# A helical minibinder against bacterial gluconokinase

Target, bacterial gluconokinase: MICIVIGVSGSGKTTVGRELARALSLPFHDADDFHSAANVEKMRYGTPLTDEDRHDWLAALAAGLSAWEAAGGAVLACSALKEKYRAVLRAAVAHSLTWVVLEGDKELLVARLRARSGHYMKEQLLNSQLADYESPAYGLHLRIEATPETLVRQIMAHLEEGKEDNSAS

Starting binder: MIEITEEVVEEYLRRVESSSLEEMQEIMNDLRDYINANYPGNMELAASFGKHYFIYLINEDNKEKKVKALQKALRFFRDFLRSQ

The two are predicted to dock like this:
Amino acid sequence: MICIVIGVSGSGKTTVGRELARALSLPFHDADDFHSAANVEKMRYGTPLTDEDRHDWLAALAAGLSAWEAAGGAVLACSALKEKYRAVLRAAVAHSLTWVVLEGDKELLVARLRARSGHYMKEQLLNSQLADYESPAYGLHLRIEATPETLVRQIMAHLEEGKEDNSAS
Amino acid sequence: MIEITEEVVEEYLRRVESSSLEEMQEIMNDLRDYINANYPGNMELAASFGKHYFIYLINEDNKEKKVKALQKALRFFRDFLRSQ
Repeated sequence: MICIVIGVSGSGKTTVGRELARALSLPFHDADDFHSAANVEKMRYGTPLTDEDRHDWLAALAAGLSAWEAAGGAVLACSALKEKYRAVLRAAVAHSLTWVVLEGDKELLVARLRARSGHYMKEQLLNSQLADYESPAYGLHLRIEATPETLVRQIMAHLEEGKEDNSAS
Repeated sequence: MIEITEEVVEEYLRRVESSSLEEMQEIMNDLRDYINANYPGNMELAASFGKHYFIYLINEDNKEKKVKALQKALRFFRDFLRSQ
């Protein structure tokens, strides 16, 4: 079982992903850990990544997803904002893939970012991410106004009903 | 799912430049499905396919670049088969 939690900065995808992984007794991975040092620096200063910046990142994630599925599954937190990024990730998963889509109003996302960093630079990255975001027509869409505990319960209930949530195939 | 032998890869390589966009996407899908069914958990293969597939996808309006990306994926997979 592979579960990918997607959302922009401030959505809580890492927190929800970690708690979900604990509830499923699966490993947790954060896609940001797979970026080059150059990409990390761009994100720290609010510089948007290009498609070229993402080539090796997506290749590394595809490798990880293939290995993690073969090892029994994982939860991945990943922005995965465009369909072309999601298509690469989906192609690496042979059997069971669930998408969890965390969504919230821009005001809430901005407020969460200010509370964590107190720094305006992360807002510029959020604006770029929102401009890039292509909301998928598939997956479990959840509102971030709910607590992480509530979101994890909703995901678990969906997985209990749930089967293959790979509607894009 | 079709069996993707070296001979099938060579046939795909001979046809790619004359293939429609739909036919090219089917070749990518066949390769994806075959890799997943026959080489589950192979990190190198997943990384390489993912990279070439991404290059293919980002060239939405450039058939020549899509052809080149698909040719590279096919040549990589042929070399992989030969190493097995």

The site is mostly helical. One stretch of the target runs from the polar D51, R54, H55 and D56 through L58 to an alanine-rich surface around A59, A63 and A67. Another runs from K84 and Y85 through A87, V88 and A91 to the loop residue A94. The starting binder meets them with helix 2, helix 3 and the connecting loop. All structures and binding effects described here come from prediction, not from laboratory measurement.

## Helix 3 and the flanking helix 2

The K51Y/I58E form of the binder is predicted to grip the target far less tightly than the starting design. Originally, binder K51 forms a salt bridge with target D56, and I58 rests against target D51 and K84. The variant has no reliable bound pose. It removes a positive charge and adds a negative one near acidic residues, but neither substitution can be blamed individually.

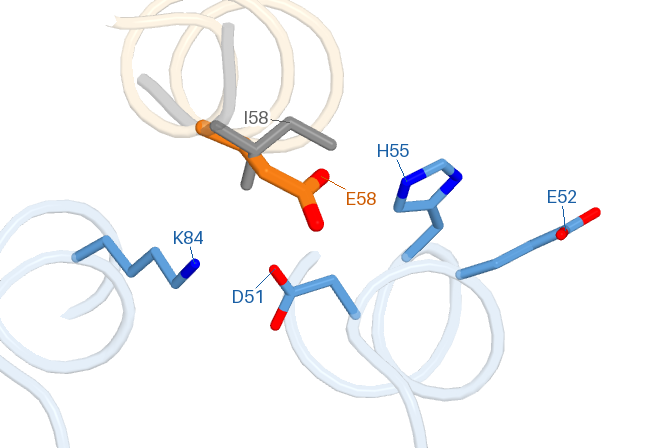
I58E overlaid on the starting pose near target D51, E52, H55 and K84, with the old side chain gray, the new one orange and target residues blue. These views use one predicted model apiece and draw its polar contacts as dashes; the text goes by what most predictions agree on, which may be fewer bonds.

Following N29D with I58E, the complex shows severely impaired predicted binding. Binder N29, in helix 2, has no lasting contact to lose, whereas I58 does touch the target. The variant finds no convincing placement, and the effects of the two new carboxylates cannot be separated here.

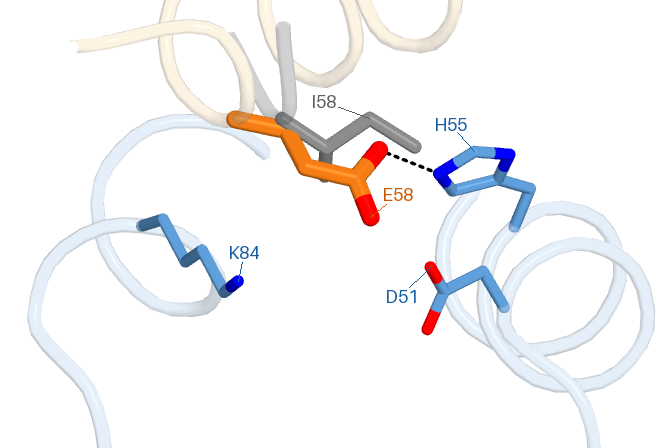
I58E beside target D51, H55 and K84.

For A47N with F49I, the computed result is much weaker binding. In the starting design, binder A47 lies against target A59, and F49 grazes target A91. No dependable pose remains. A larger polar group may fit poorly against an alanine, or a β-branched isoleucine may disturb helix 3.

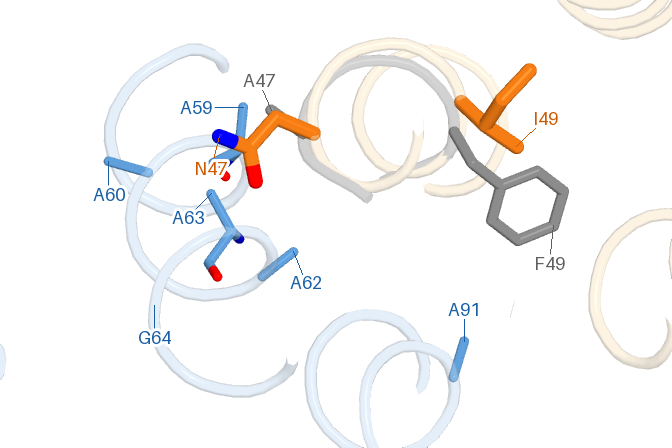
A47N and F49I overlaid on the starting pose near target A59, A60, A62, A63, G64 and A91.

With N36D and A47G, the starting design is expected to remain by far the better binder. Binder N36 hydrogen-bonds to the backbone of target A91 and leans on A94. Aspartate lacks the amide's hydrogen-bond donor, while glycine removes the methyl group facing target A59 and tends to loosen helices. Either could explain why the variant has no well-defined pose.

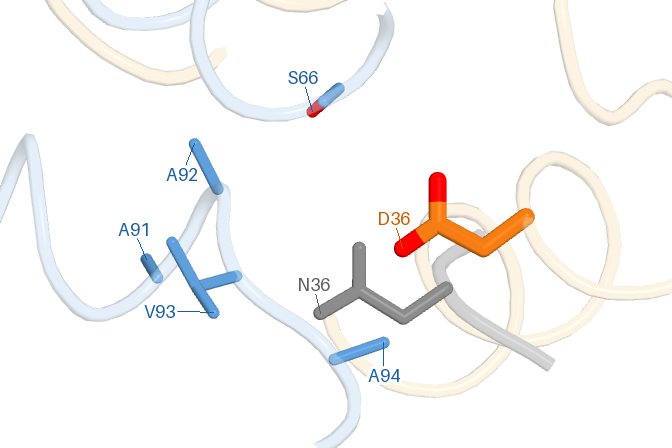
N36D beside target S66, A91, A92, V93 and A94.

The L57Y form is predicted to hold the target much more weakly. Binder L57 only brushes target K84, A87 and V88, yet with tyrosine the complex cannot be modelled reliably. Light contact does not guarantee spare room, and the rigid ring may be too large.

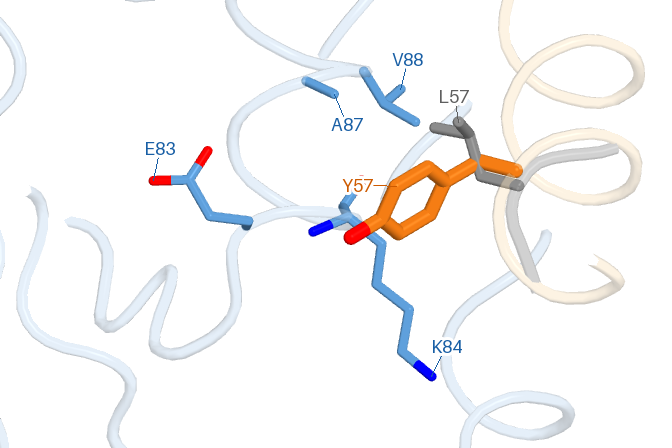
L57Y overlaid on the starting pose near target E83, K84, A87 and V88.

After N29D alone, modelled binding falls sharply. The bound pose becomes uncertain even though binder N29 makes no steady contact, so the contacts offer no explanation. Since this substitution is enough to cause a large loss, its earlier pairing with I58E says little about position 58.

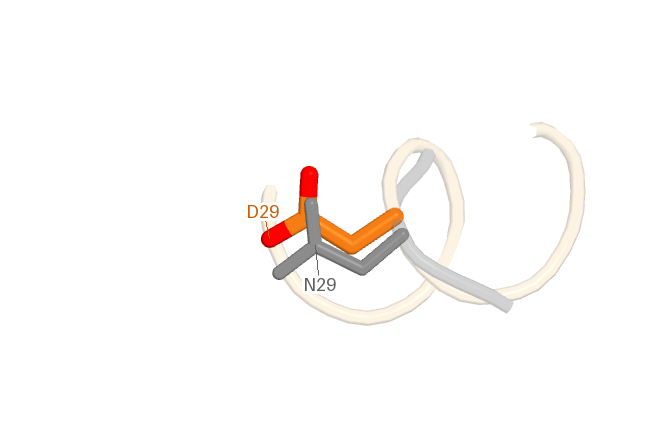
N29D overlaid on the starting pose, with no target residue near enough to draw.

## Helix 1

The calculation for L13I gives much tighter binding, and this variant becomes the current lead. Neither leucine nor isoleucine at binder position 13 keeps contact with the target. A change in the binder's internal packing is one possibility, but nothing at the interface accounts for the gain.

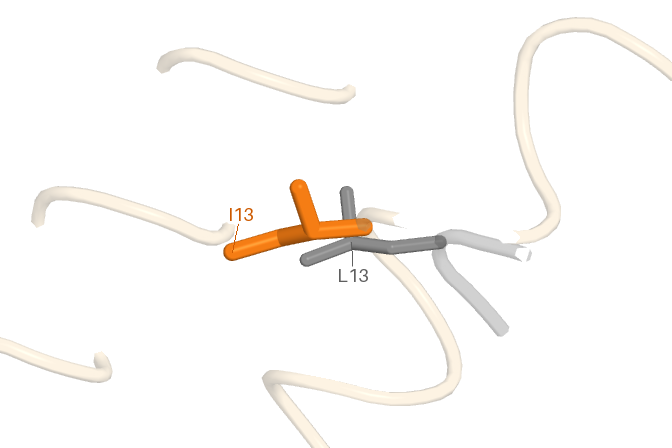
L13I, with no target residue near enough to draw.

## The contact face of helix 3

If A47Y and F54I are introduced, the current lead is predicted to remain far superior. Binder F54 sits between the two target stretches, touching D51, R54, H55, L58, K84, Y85 and V88. Isoleucine cannot reproduce that broad aromatic surface, and tyrosine at 47 puts a large ring where a methyl group meets target A59. The variant has no trustworthy pose, and either change could be responsible.

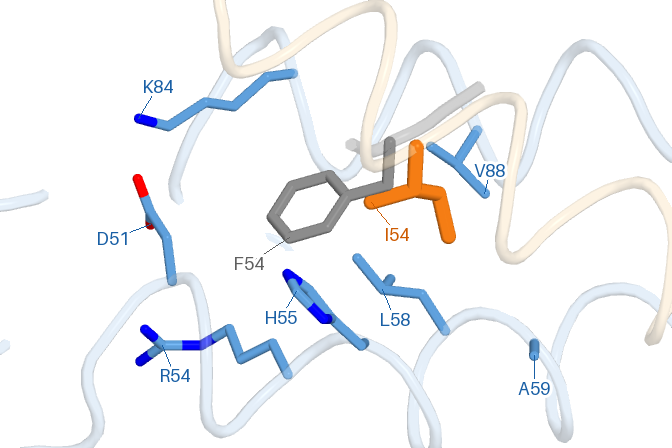
F54I overlaid on the current lead's pose near target D51, R54, H55, L58, A59, K84 and V88.

The K51Y form of the current lead is computed to grip far more loosely. Binder K51 here lies along target H55 and pairs with D56, whereas the tyrosine variant has no settled placement. A flexible, positive side chain probably suits this acidic edge better than a bulky neutral ring. K51Y could therefore account for the loss in the first variant as well.

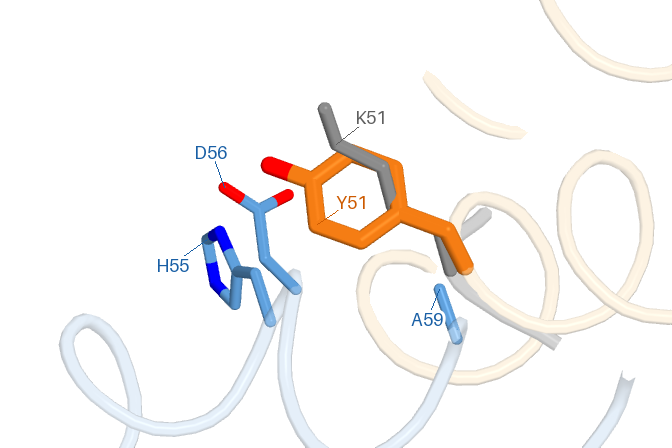
K51Y overlaid on the current lead's pose near target H55, D56 and A59.

## Helices 3 and 4 away from the target

Following H52W with K72E, the complex shows improved predicted binding, and both join L13I in the current lead. Neither binder position touches the target steadily, before or after. The larger ring in helix 3 and the charge reversal in helix 4 may act through the binder's own fold, but the contacts reveal no mechanism and neither can be credited alone.

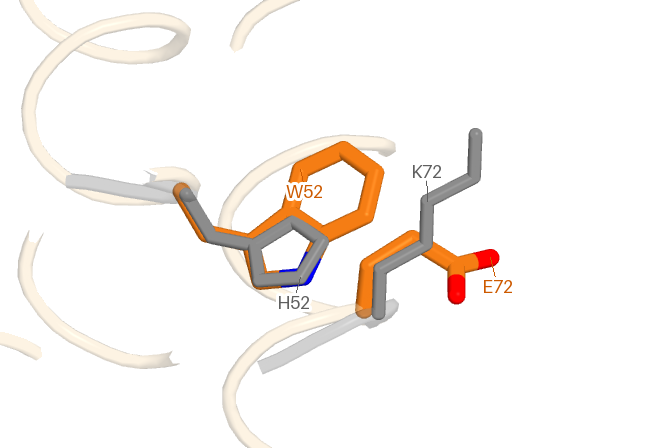
H52W and K72E, with no target residue near enough to draw.

## The rim around target A91

For N36M, the computed binding is much weaker. Methionine still touches target A91, but the hydrogen bond to its backbone and the contact with A94 both disappear. A new backbone hydrogen bond from binder N42 to target S66 evidently does not compensate. The asparagine amide seems to supply a directional anchor that a nonpolar chain cannot.

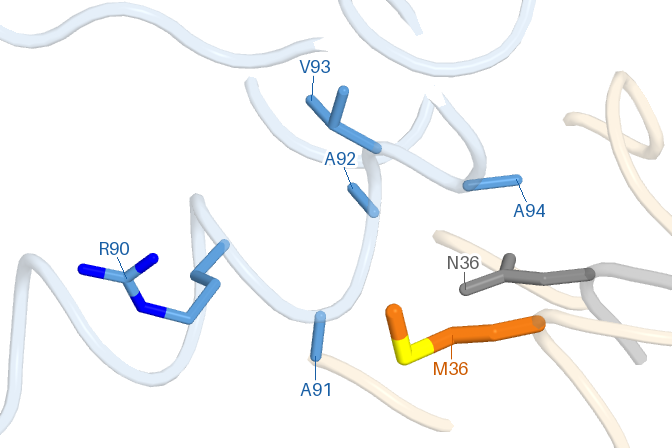
N36M beside target R90, A91, A92, V93 and A94.

## Helix 3 around target H55

With I58E alone, the current lead is outperformed in the prediction, and the substitution is carried forward. The isoleucine's contacts with target D51 and K84 give way to a glutamate that rests on target H55 and hydrogen-bonds to it. That polar pairing apparently outweighs the like charge of nearby target D51. The two earlier variants containing I58E each carried a partner that is damaging on its own, although they also lacked the substitutions adopted since.

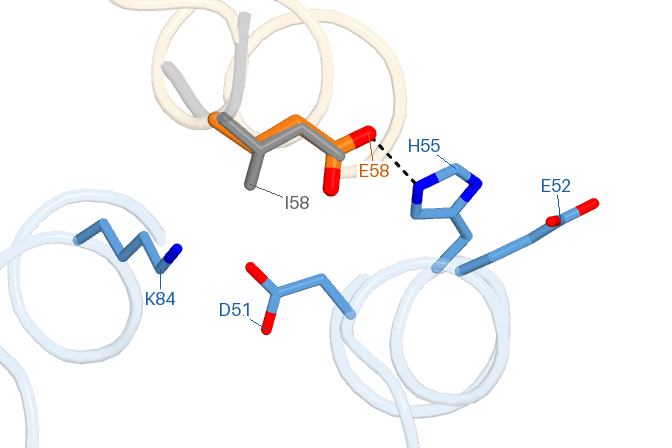
I58E beside target D51, E52, H55 and K84.

The F54Y form is predicted to bind less tightly than the current lead. The ring keeps its contacts with target H55, L58, K84, Y85 and V88, but exchanges D51 for R54. The added hydroxyl gains no evident hydrogen bond, so it may shift the ring or be costly to bury.

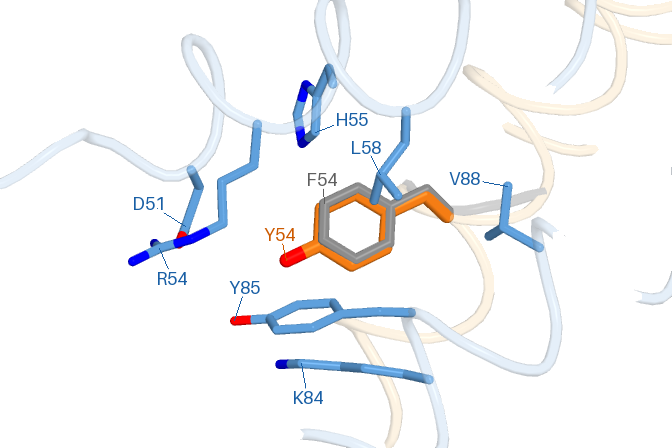
F54Y among target D51, R54, H55, L58, K84, Y85 and V88.

When K51Y is made in this newer lead, modelled binding is again badly impaired. Binder K51 now only skims target H55, D56 and A59, yet tyrosine still leaves the pose unresolved. A lost salt bridge is thus unlikely to be the whole explanation, and the ring's bulk or the missing positive charge may matter in itself.

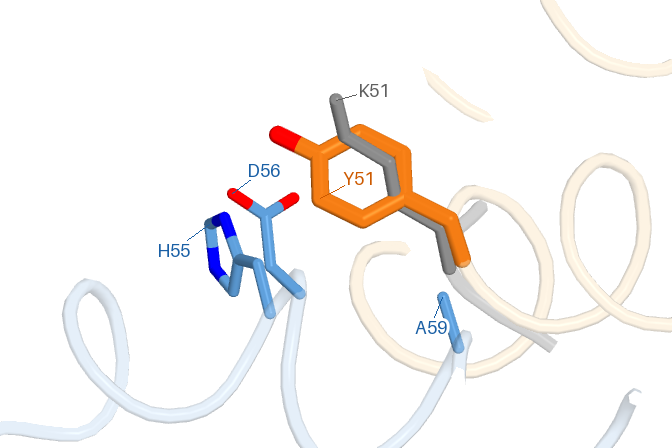
K51Y overlaid on the current lead's pose near target H55, D56 and A59.

The calculation for G50A gives essentially unaltered binding, and the current lead keeps its glycine. Binder G50 lightly touches target A62 and V88. Alanine extends these faint contacts to L58 and A59, while binder F49 loses its contact with target A91. There appears to be room for a methyl group, but no net benefit.

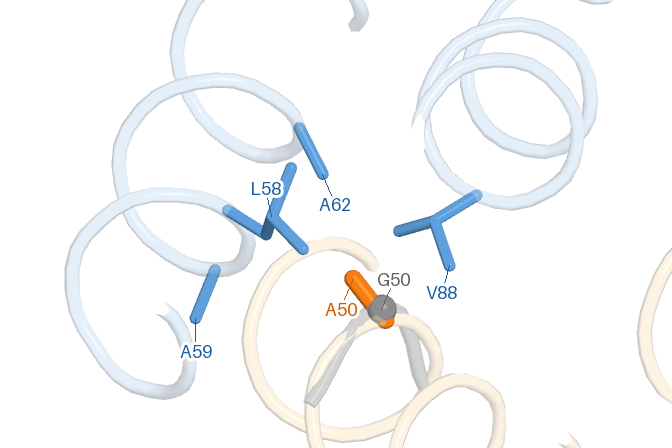
G50A beside target L58, A59, A62 and V88.

If M24L and K51Y are made together, the current lead is expected to stay much the better binder. Binder M24, in helix 2, has no steady target contact, and K51 has only its light ones. No credible pose emerges. K51Y alone does the same, so the effect of M24L remains unknown.

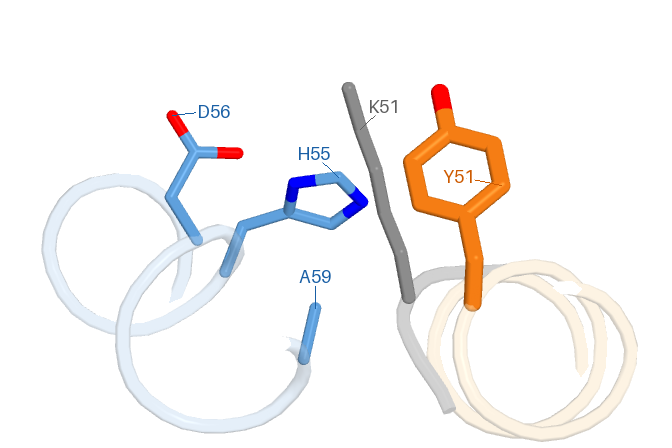
K51Y beside target H55, D56 and A59.

## The whole interface

The best design carries L13I, H52W, I58E and K72E. It has a confidently modelled interface and is predicted to bind far better than the starting design.

Final binder: MIEITEEVVEEYIRRVESSSLEEMQEIMNDLRDYINANYPGNMELAASFGKWYFIYLENEDNKEKKVKALQEALRFFRDFLRSQ

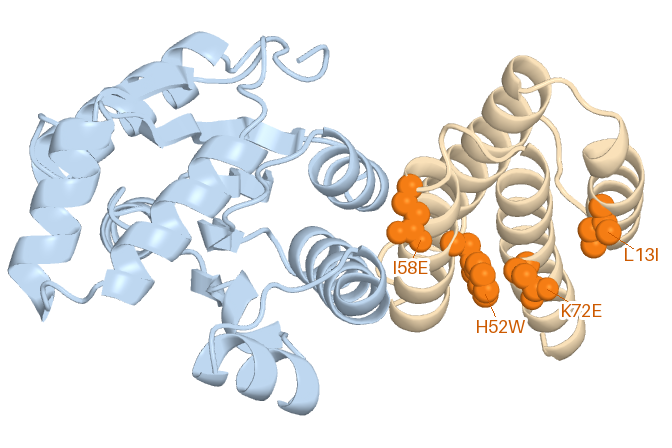
The final complex, with the target pale blue, the binder pale orange and the side chains that differ from the start as orange spheres.

The predictions favor phenylalanine at binder position 54, set among target H55, L58, K84, Y85 and V88, with even tyrosine a poorer choice. Binder F49 and Y53 extend the aromatic surface toward target A91, and M43 and A47 cover target A63, A67 and A59. Small residues appear to suit this close approach: glycine or alanine serves at 50, and alanine is the cautious choice at 47, where alternatives appear only in paired substitutions.

At the edges, the predictions favor specific polar partners: asparagine at binder position 36 for the backbone of target A91, glutamate at 58 for target H55, and lysine at 51 near target D56. The backbone of binder G41 adds a hydrogen bond to target S66. They disfavor tyrosine at 51 or 57, methionine at 36 and aspartate at 29. Away from the interface, they favor isoleucine at 13 and the W52/E72 pair, for reasons the contacts do not show.